The target is a bacterial allophanate hydrolase C-terminal domain-containing protein, possibly one domain of a longer chain: MPLIFLNGSAMRGGPLNHLLHGAPFAGEAKTAPRYRFFSVGDRFPGLDPAADGGNSISGELFDVPMDVLREHLLPAEPPELELGAIELDDGRSVLSMVLRKPPTSYPELIDITRVGSWQKYREGAE
The starting design is a nanobody, numbered here straight along its chain and not by an antibody scheme: QVQLVESGGGLVQAEGSLRLSCLVSGDIIIFGEVGWYRQAPGKQREFVARIVNERNIKYADSVRGRFTISKDNSKKTLYLQMGSLQPEDTAVYYCRLDAVSDYWGQGTQVTVSS

Modelled complex:
Amino acid sequence: MPLIFLNGSAMRGGPLNHLLHGAPFAGEAKTAPRYRFFSVGDRFPGLDPAADGGNSISGELFDVPMDVLREHLLPAEPPELELGAIELDDGRSVLSMVLRKPPTSYPELIDITRVGSWQKYREGAE
Amino acid sequence: QVQLVESGGGLVQAEGSLRLSCLVSGDIIIFGEVGWYRQAPGKQREFVARIVNERNIKYADSVRGRFTISKDNSKKTLYLQMGSLQPEDTAVYYCRLDAVSDYWGQGTQVTVSS
Repeated sequence: MPLIFLNGSAMRGGPLNHLLHGAPFAGEAKTAPRYRFFSVGDRFPGLDPAADGGNSISGELFDVPMDVLREHLLPAEPPELELGAIELDDGRSVLSMVLRKPPTSYPELIDITRVGSWQKYREGAE
Repeated sequence: QVQLVESGGGLVQAEGSLRLSCLVSGDIIIFGEVGWYRQAPGKQREFVARIVNERNIKYADSVRGRFTISKDNSKKTLYLQMGSLQPEDTAVYYCRLDAVSDYWGQGTQVTVSS
């Protein structure tokens, strides 16, 4: 089963968590300190590899069967995101949704790399 | 599964004040945009106010300066403090959560008498 890093709506308590169909929670995690993090239209976050000025972005790991990923999680993801591979702060490579490159259109991106957490951003952190 | 329960409605004199509350089940309140809508008899439901966080609040022009929206994520509660109430504020007030899906409460009646 692939390990997936979730940093937005599919985390525990989030509105899309049910799309994981009970896939096992594998713990809290952070990316390596080389990622930018954006609010996309103030609706969902987007993760992006940084050339410089990146941060460690907080999220959660789940053991998601490929069938659940293909049939339930990925179809619900917005078109601004795509499936990719990222590095965690412990050196592991895992699946995650990342900003599709290049972002071709609306909605507006707000750089929240400094906050490094979708939950903290939604709570008002700068 | 997601439940929104409004309270605090009632009868109040013109120029009076009222505080509405909306209890949201679970942590979903952190992830969504929460707000208030109202519907007077024979009228369309209309936007009143919405909040994401303290830096992202919007009000309808008709209530700006009189109403204050806030939320407490730890208590999972959205608030609407209504001041300087007028008879035209009479309506059923609905709590709304917009978080990928759209969720509505059952509403609470506010009646402002002259």
Structures and changes in binding alike are the output of a computational model that scores predicted interfaces; none of them is measured.

The first variant carries N56R, which replaces a polar, uncharged side chain in the second binding loop, CDR2, with a long, positively charged one. The starting design is the baseline, and its predicted placement on the target is too uncertain to say what Asn56 touches. The variant comes out behind in the prediction, so Asn56 stays. Arg56 has no dependable placement either, and the contacts therefore offer no explanation.

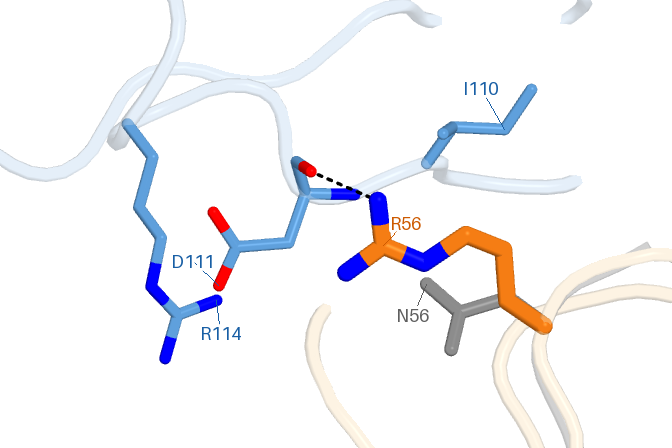
N56R, with the old side chain in gray, the new one in orange and the target's Ile110, Asp111 and Arg114 in blue; the old binder is laid onto the new pose. Throughout, dashed lines are the polar contacts of just the one model drawn; a bond that most other predictions lack is treated as absent in the text.

The next mutation is A99M, in CDR3. It trades a very small side chain for a long, flexible, hydrophobic one. As before, the baseline gives no reliable contacts for Ala99. The variant is predicted to bind worse than the starting design, and Ala99 is kept. Met99 cannot be placed with confidence, so the cause stays open.

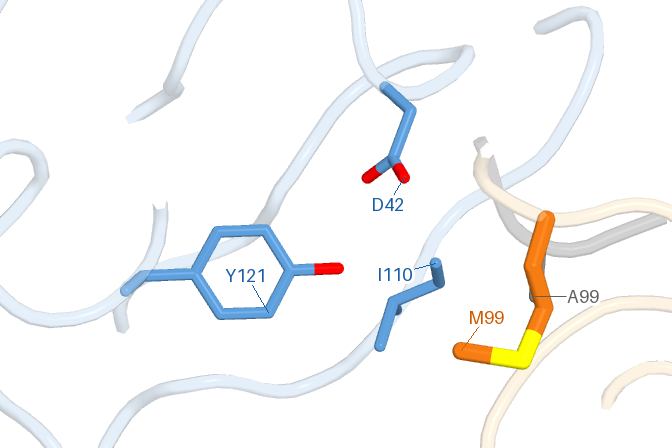
A99M, with the target's Asp42, Ile110 and Tyr121; the old binder is laid onto the new pose.

F31W changes one aromatic residue for a larger one in CDR1. What Phe31 touches in the starting design is again unclear. This variant also comes out behind in the prediction, and Phe31 remains. With no trustworthy pose for Trp31, the result says little about the chemistry at this position.

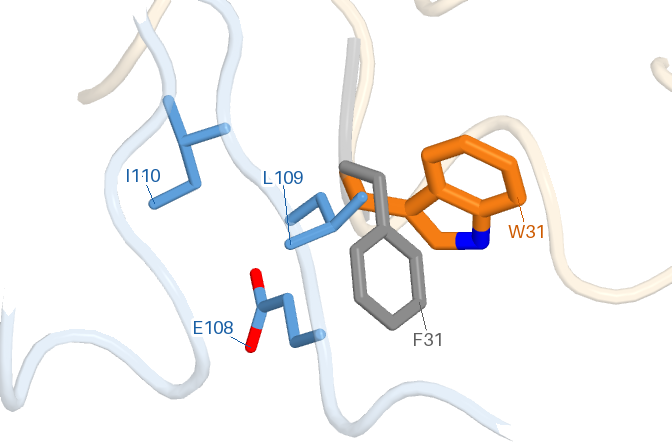
F31W, with the target's Glu108, Leu109 and Ile110; the old binder is laid onto the new pose.

Two mutations come together in the following variant: E33A in CDR1, which removes a negative charge, and N56R in CDR2, seen earlier on its own. Neither Glu33 nor Asn56 has a defined partner in the baseline. The pair is predicted to bind better, and both mutations are carried forward. The interface now has a confident predicted pose. Arg56 forms salt bridges with the target's Asp42 and Glu108, lies against Ile110 and hydrogen-bonds to Tyr121, while Ala33 makes only slight contact with Asp42 and Arg122. A positive side chain plausibly suits this acidic patch. Yet N56R alone falls behind in the starting design, and E33A is not tested alone, so the gain belongs to the pair.

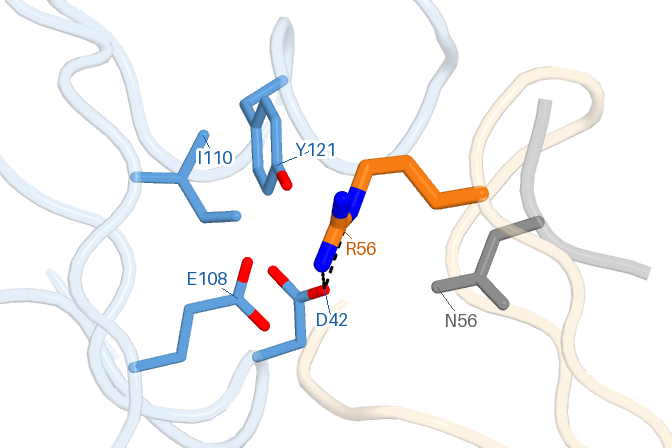
N56R, with the target's Asp42, Glu108, Ile110 and Tyr121.

Next, I30G and F31W are made together in CDR1. In the new baseline, Ile30 rests on the target's Gln119. Phe31 covers Gly8, Met11, Gly13, Gly14 and Pro15, and its backbone hydrogen-bonds to Trp118. The variant comes out ahead in the prediction, and Gly30 and Trp31 join the baseline. Trp31 keeps the contacts with the glycine-rich loop, extends to Ser9 and Arg122, and adds a side-chain hydrogen bond to the backbone of Gly13. The backbone of Gly30 hydrogen-bonds to Arg122. Elsewhere, the binder's Lys58 gains a salt bridge with Glu108, while Val2 loses Pro15, Val52 loses Tyr121 and Gly32 loses its backbone hydrogen bond to Arg122. The larger aromatic surface of Trp may help, but the prediction does not separate it from I30G.

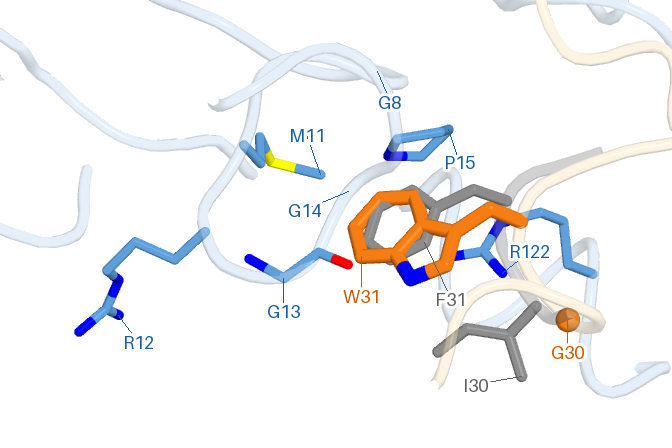
I30G and F31W, with the target's Gly8, Met11, Arg12, Gly13, Gly14, Pro15 and Arg122.

The variant that follows combines G32Q in CDR1 with R56L in CDR2. Gly32 lies lightly against the target's Asp42 and Arg122, and Arg56 holds its salt bridges to Asp42 and Glu108 along with its contacts to Ile110 and Tyr121. The variant is predicted to bind far worse, and both mutations are dropped. No confident pose survives for either new residue. Leu56 has no charge with which to answer the two acidic residues, a likely part of the loss, though Gln32 could also contribute.

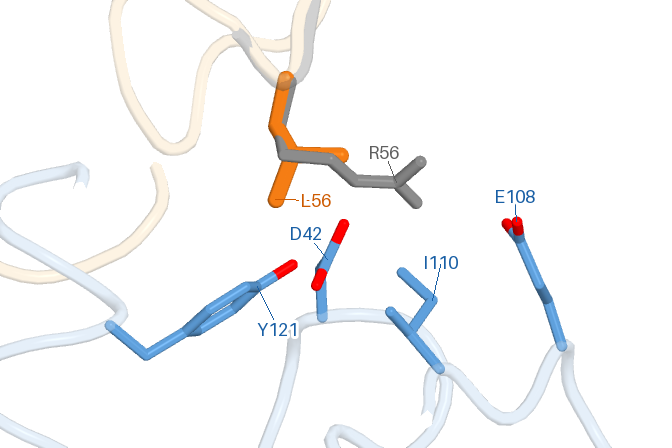
R56L, with the target's Asp42, Glu108, Ile110 and Tyr121; the variant is laid onto the earlier design's pose.

R56V and K58D alter two positive residues of CDR2 at once. In the baseline Arg56 makes the contacts just described, and Lys58 forms a salt bridge with the target's Glu108. In the prediction the variant comes out far behind, so Arg56 and Lys58 stay. The confident placement is lost again. Val56 is uncharged and Asp58 is negative, so the pair probably removes the charge match with Asp42 and Glu108; how much each mutation costs is unknown.

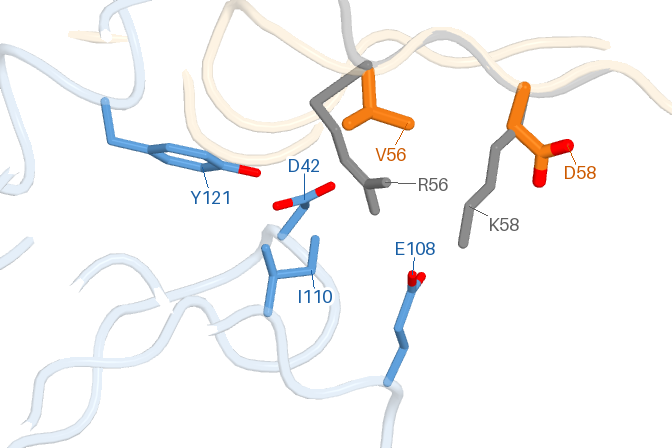
R56V and K58D, with the target's Asp42, Glu108, Ile110 and Tyr121; the variant is laid onto the earlier design's pose.

Attention moves to CDR3 with A99N and V100F. Ala99 sits close to the target's Ser9, Pro15 and Arg43 without much contact, while Val100 nestles against Leu16, Phe44 and Pro78. The double variant is predicted to bind far worse, and neither mutation is kept. Neither Asn99 nor Phe100 can be placed reliably. Phe is much bulkier than Val and may not fit the space that Val100 fills, but A99N is changed at the same time and the two effects cannot be told apart.

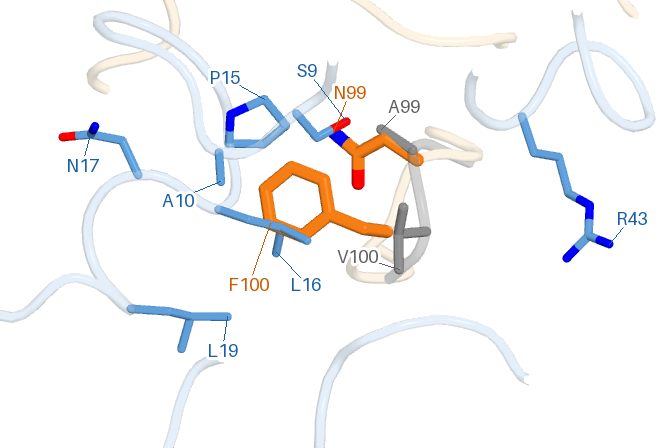
A99N and V100F, with the target's Ser9, Ala10, Pro15, Leu16, Asn17, Leu19 and Arg43; the variant is laid onto the earlier design's pose.

G32R is a single mutation in CDR1, from no side chain at all to a long, positive one. Gly32 touches the target's Asp42 and Arg122 only lightly. The variant falls far behind the baseline in the prediction, and Gly32 is retained. The pose is no longer confident. The likeliest reason is size: there may be little room for a side chain here, which would also fit the poor showing of the variant containing Gln32.

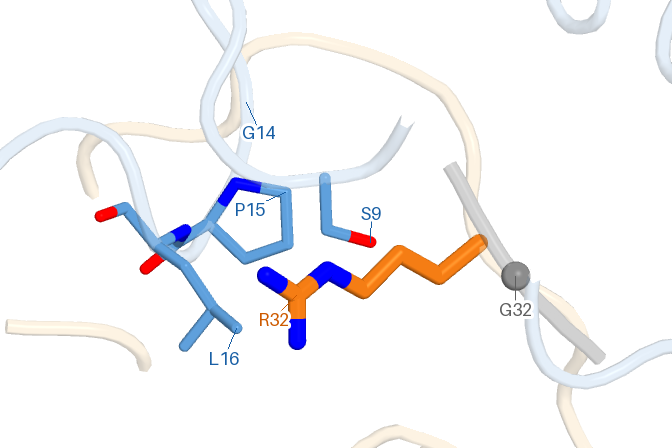
G32R, with the target's Ser9, Gly14, Pro15 and Leu16; the variant is laid onto the earlier design's pose.

W31S tests the neighboring position by itself. Trp31 spreads over the target's Gly8, Ser9, Met11, Gly13, Gly14, Pro15 and Arg122, and its side chain hydrogen-bonds to the backbone of Gly13. With Ser in its place the design is predicted to bind far worse, and Trp31 remains in the baseline. Ser31 has no dependable contacts. A small polar side chain cannot replace the broad aromatic surface, which probably accounts for the drop.

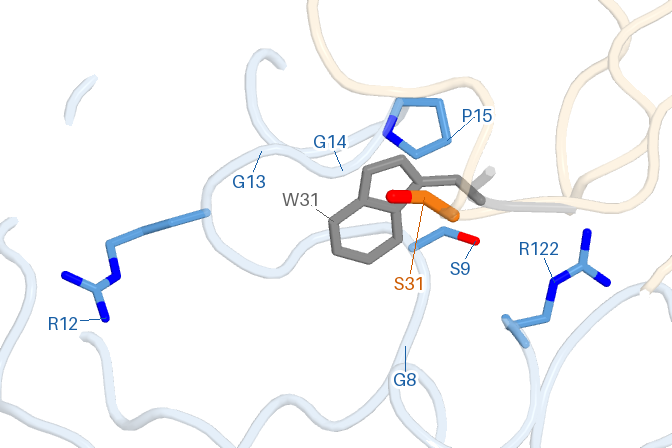
W31S, with the target's Gly8, Ser9, Arg12, Gly13, Gly14, Pro15 and Arg122.

I28V and G30Q are then made together, both in CDR1. Ile28 lies against the target's Pro15, and the backbone of Gly30 hydrogen-bonds to Arg122. The variant comes out level with the baseline in the prediction, and Ile28 and Gly30 are kept. Val28 still meets Pro15, and the backbone of Gln30 still bonds to Arg122. Around them, Gly32 gains a backbone hydrogen bond to Arg122, but the binder's Lys71 comes near that same positive residue, Trp31 loses its contact with it, and Lys58 gives up its salt bridge with Glu108. The retained contacts at both mutated positions may explain why so little changes overall.

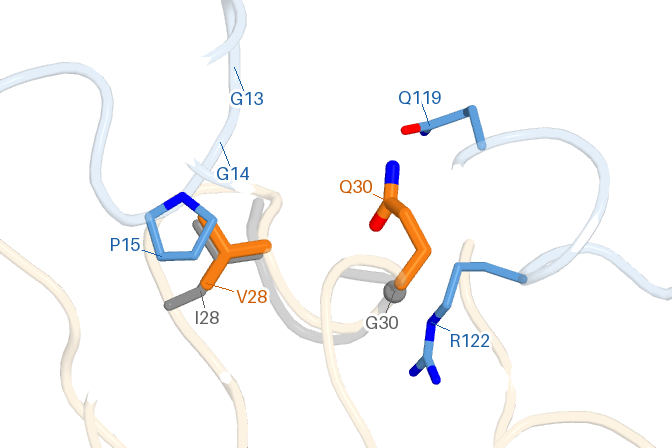
I28V and G30Q, with the target's Gly13, Gly14, Pro15, Gln119 and Arg122.

A99M returns, now in a baseline with a confident pose. Ala99 still has only slight contact with the target's Ser9, Pro15 and Arg43. This time the variant is predicted to bind better, and Met99 is carried forward. Met99 lies against Pro15, and its backbone hydrogen-bonds to Arg43. There are costs: the binder's Arg96 comes close to the like-charged Arg43, Trp31 loses its side-chain bond to the backbone of Gly13, and Tyr103 leaves Pro15. The longer hydrophobic side chain probably fills space that Ala left open. The same mutation comes out behind in the starting design, so its benefit appears to depend on the surrounding interface.

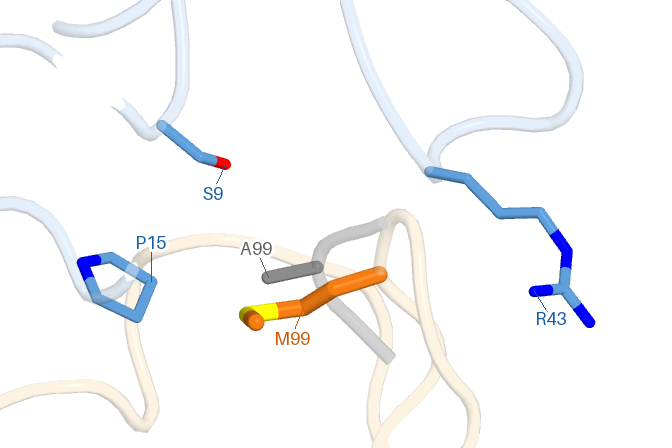
A99M, with the target's Ser9, Pro15 and Arg43.

A33K places a long, positive side chain in CDR1 where Ala33 just reaches the target's Asp42. The variant and the baseline are predicted to bind about equally well, and Ala33 stays. Lys33 does make new contacts: its side chain hydrogen-bonds to the backbone of Gly41, and it lies against Asp42 and pairs with it backbone to backbone. Trp31 regains its bond to the backbone of Gly13, Arg56 reaches Tyr121, Val100 reaches Ser9, and Arg96 no longer crowds Arg43. In exchange, the side chain of Arg50 loses its bond to the backbone of Gly41, and Asp102 loses its salt bridge with Arg43. Gains and losses seem to cancel.

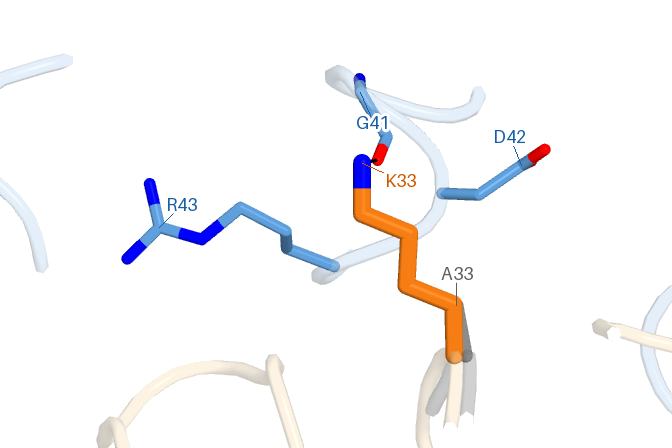
A33K, with the target's Gly41, Asp42 and Arg43.

W31D and G32E put two negative charges side by side in CDR1. Trp31 now covers the target's Trp118 as well as Gly8, Ser9, Met11, Gly13, Gly14, Pro15 and Arg122; Gly32 remains in light contact with Asp42 and Arg122. The variant is predicted to bind far worse, and both original residues are kept. The pose becomes uncertain. Asp31 offers no aromatic surface, a likely reason given the similar result with Ser31, although Glu32 may add to the damage.

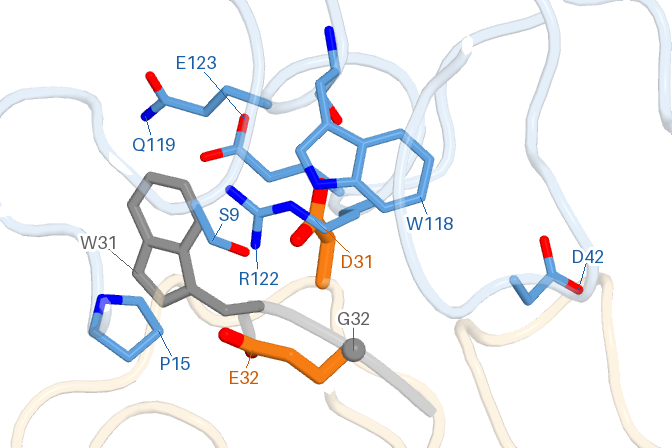
W31D and G32E, with the target's Ser9, Pro15, Asp42, Trp118, Gln119, Arg122 and Glu123; the variant is laid onto the earlier design's pose.

V52F enlarges a hydrophobic residue in CDR2. Val52 touches only the target's Asp42. The variant comes out ahead in the prediction, and Phe52 enters the baseline. It still meets Asp42 and now also lies against Trp118, Tyr121 and Arg122. Trp31 loses Gly13 and Asn53 loses Gly124, while Arg96 moves away from Arg43. The larger aromatic side chain likely gains by covering more of this partly aromatic surface.

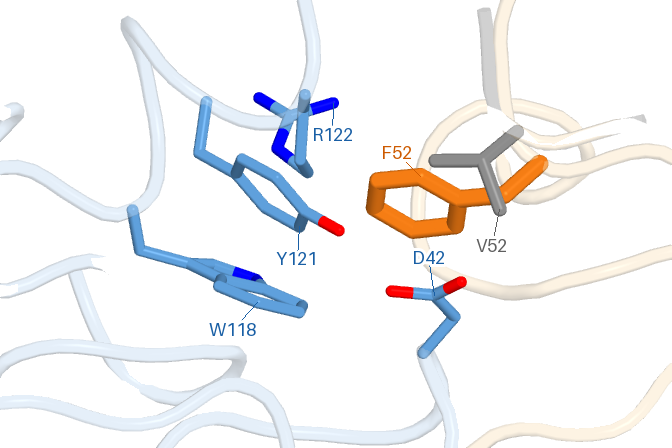
V52F, with the target's Asp42, Trp118, Tyr121 and Arg122.

R50Q and F52M are combined in CDR2. The side chain of Arg50 hydrogen-bonds to the backbone of the target's Gly41, and Phe52 makes the contacts just described. The pair is predicted to bind worse, and Arg50 and Phe52 stay. Met52 still reaches Asp42, Trp118, Tyr121 and Arg122, but Gln50 holds no steady contact. Trp31 regains Gly13, Asn53 regains Gly124 and Ala33 settles on Asp42, whereas Arg55 loses its side-chain bond to the backbone of Gly124 and Val100 its backbone bond to Arg43. The shorter, uncharged Gln50 may be part of the problem, but the loss of Phe's aromatic ring cannot be excluded.

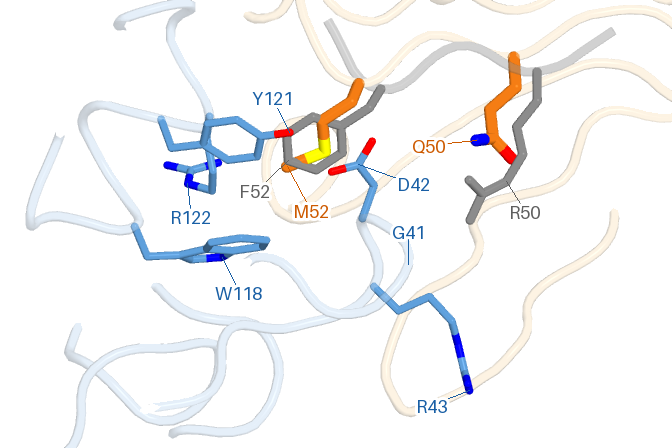
R50Q and F52M, with the target's Gly41, Asp42, Arg43, Trp118, Tyr121 and Arg122.

F52E in CDR2 is paired with D98K in CDR3. Phe52 lies against Asp42, Trp118, Tyr121 and Arg122 of the target, and Asp98 against Arg43. The variant comes out far behind in the prediction, and neither mutation is adopted. No confident pose remains. Both mutations probably set like charges against each other, Glu52 near Asp42 and Lys98 near Arg43, but their shares cannot be separated.

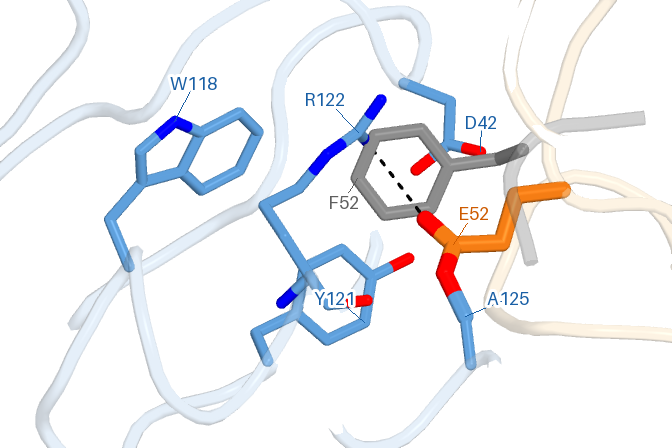
F52E, with the target's Asp42, Trp118, Tyr121, Arg122 and Ala125.

The best design overall is the baseline that V52F completes, with I30G, F31W, E33A, N56R and A99M also in place; it is predicted to bind far better than the starting design: QVQLVESGGGLVQAEGSLRLSCLVSGDIIGWGAVGWYRQAPGKQREFVARIFNERRIKYADSVRGRFTISKDNSKKTLYLQMGSLQPEDTAVYYCRLDMVSDYWGQGTQVTVSS

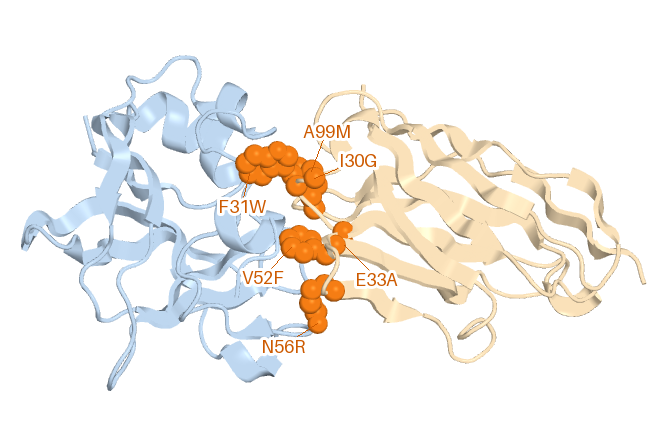
The whole final complex, with the target in pale blue, the binder in pale orange and the side chains that differ from the start as orange spheres.

For this target, the predictions favor a binder that joins broad hydrophobic cover to well-placed charge. In CDR1, position 31 calls for a large aromatic residue over the loop from Ser9 to Pro15 and the nearby Trp118 and Arg122; Ser is strongly disfavored there, and Asp fares as badly alongside G32E. Position 32 is best left as Gly, since Arg alone is costly and Gln and Glu appear only in failing pairs. Positions 28 and 30 look more tolerant, and position 33 accepts Ala or Lys about equally.

In CDR2, Arg56 faces Asp42 and Glu108, and both pairs that replace it with a hydrophobic residue fall far behind. Lys58 can support it at Glu108, though that salt bridge is missing from one variant that holds level. Position 52 favors Phe over Val, while an acidic residue near Asp42 looks unwise. Arg50 seems useful for reaching the backbone of Gly41, with the doubt that its replacement is tested only together with F52M.

In CDR3, Met99 suits the surface around Pro15 once the rest of the interface is in place, and Val100 fits against Leu16, Phe44 and Pro78, where a bulkier residue is a risk. Asp98 and Asp102 complement Arg43, so positive charge is best kept away from it. More broadly, a mutation that fails in a poorly placed design can merit another test once the pose is confident.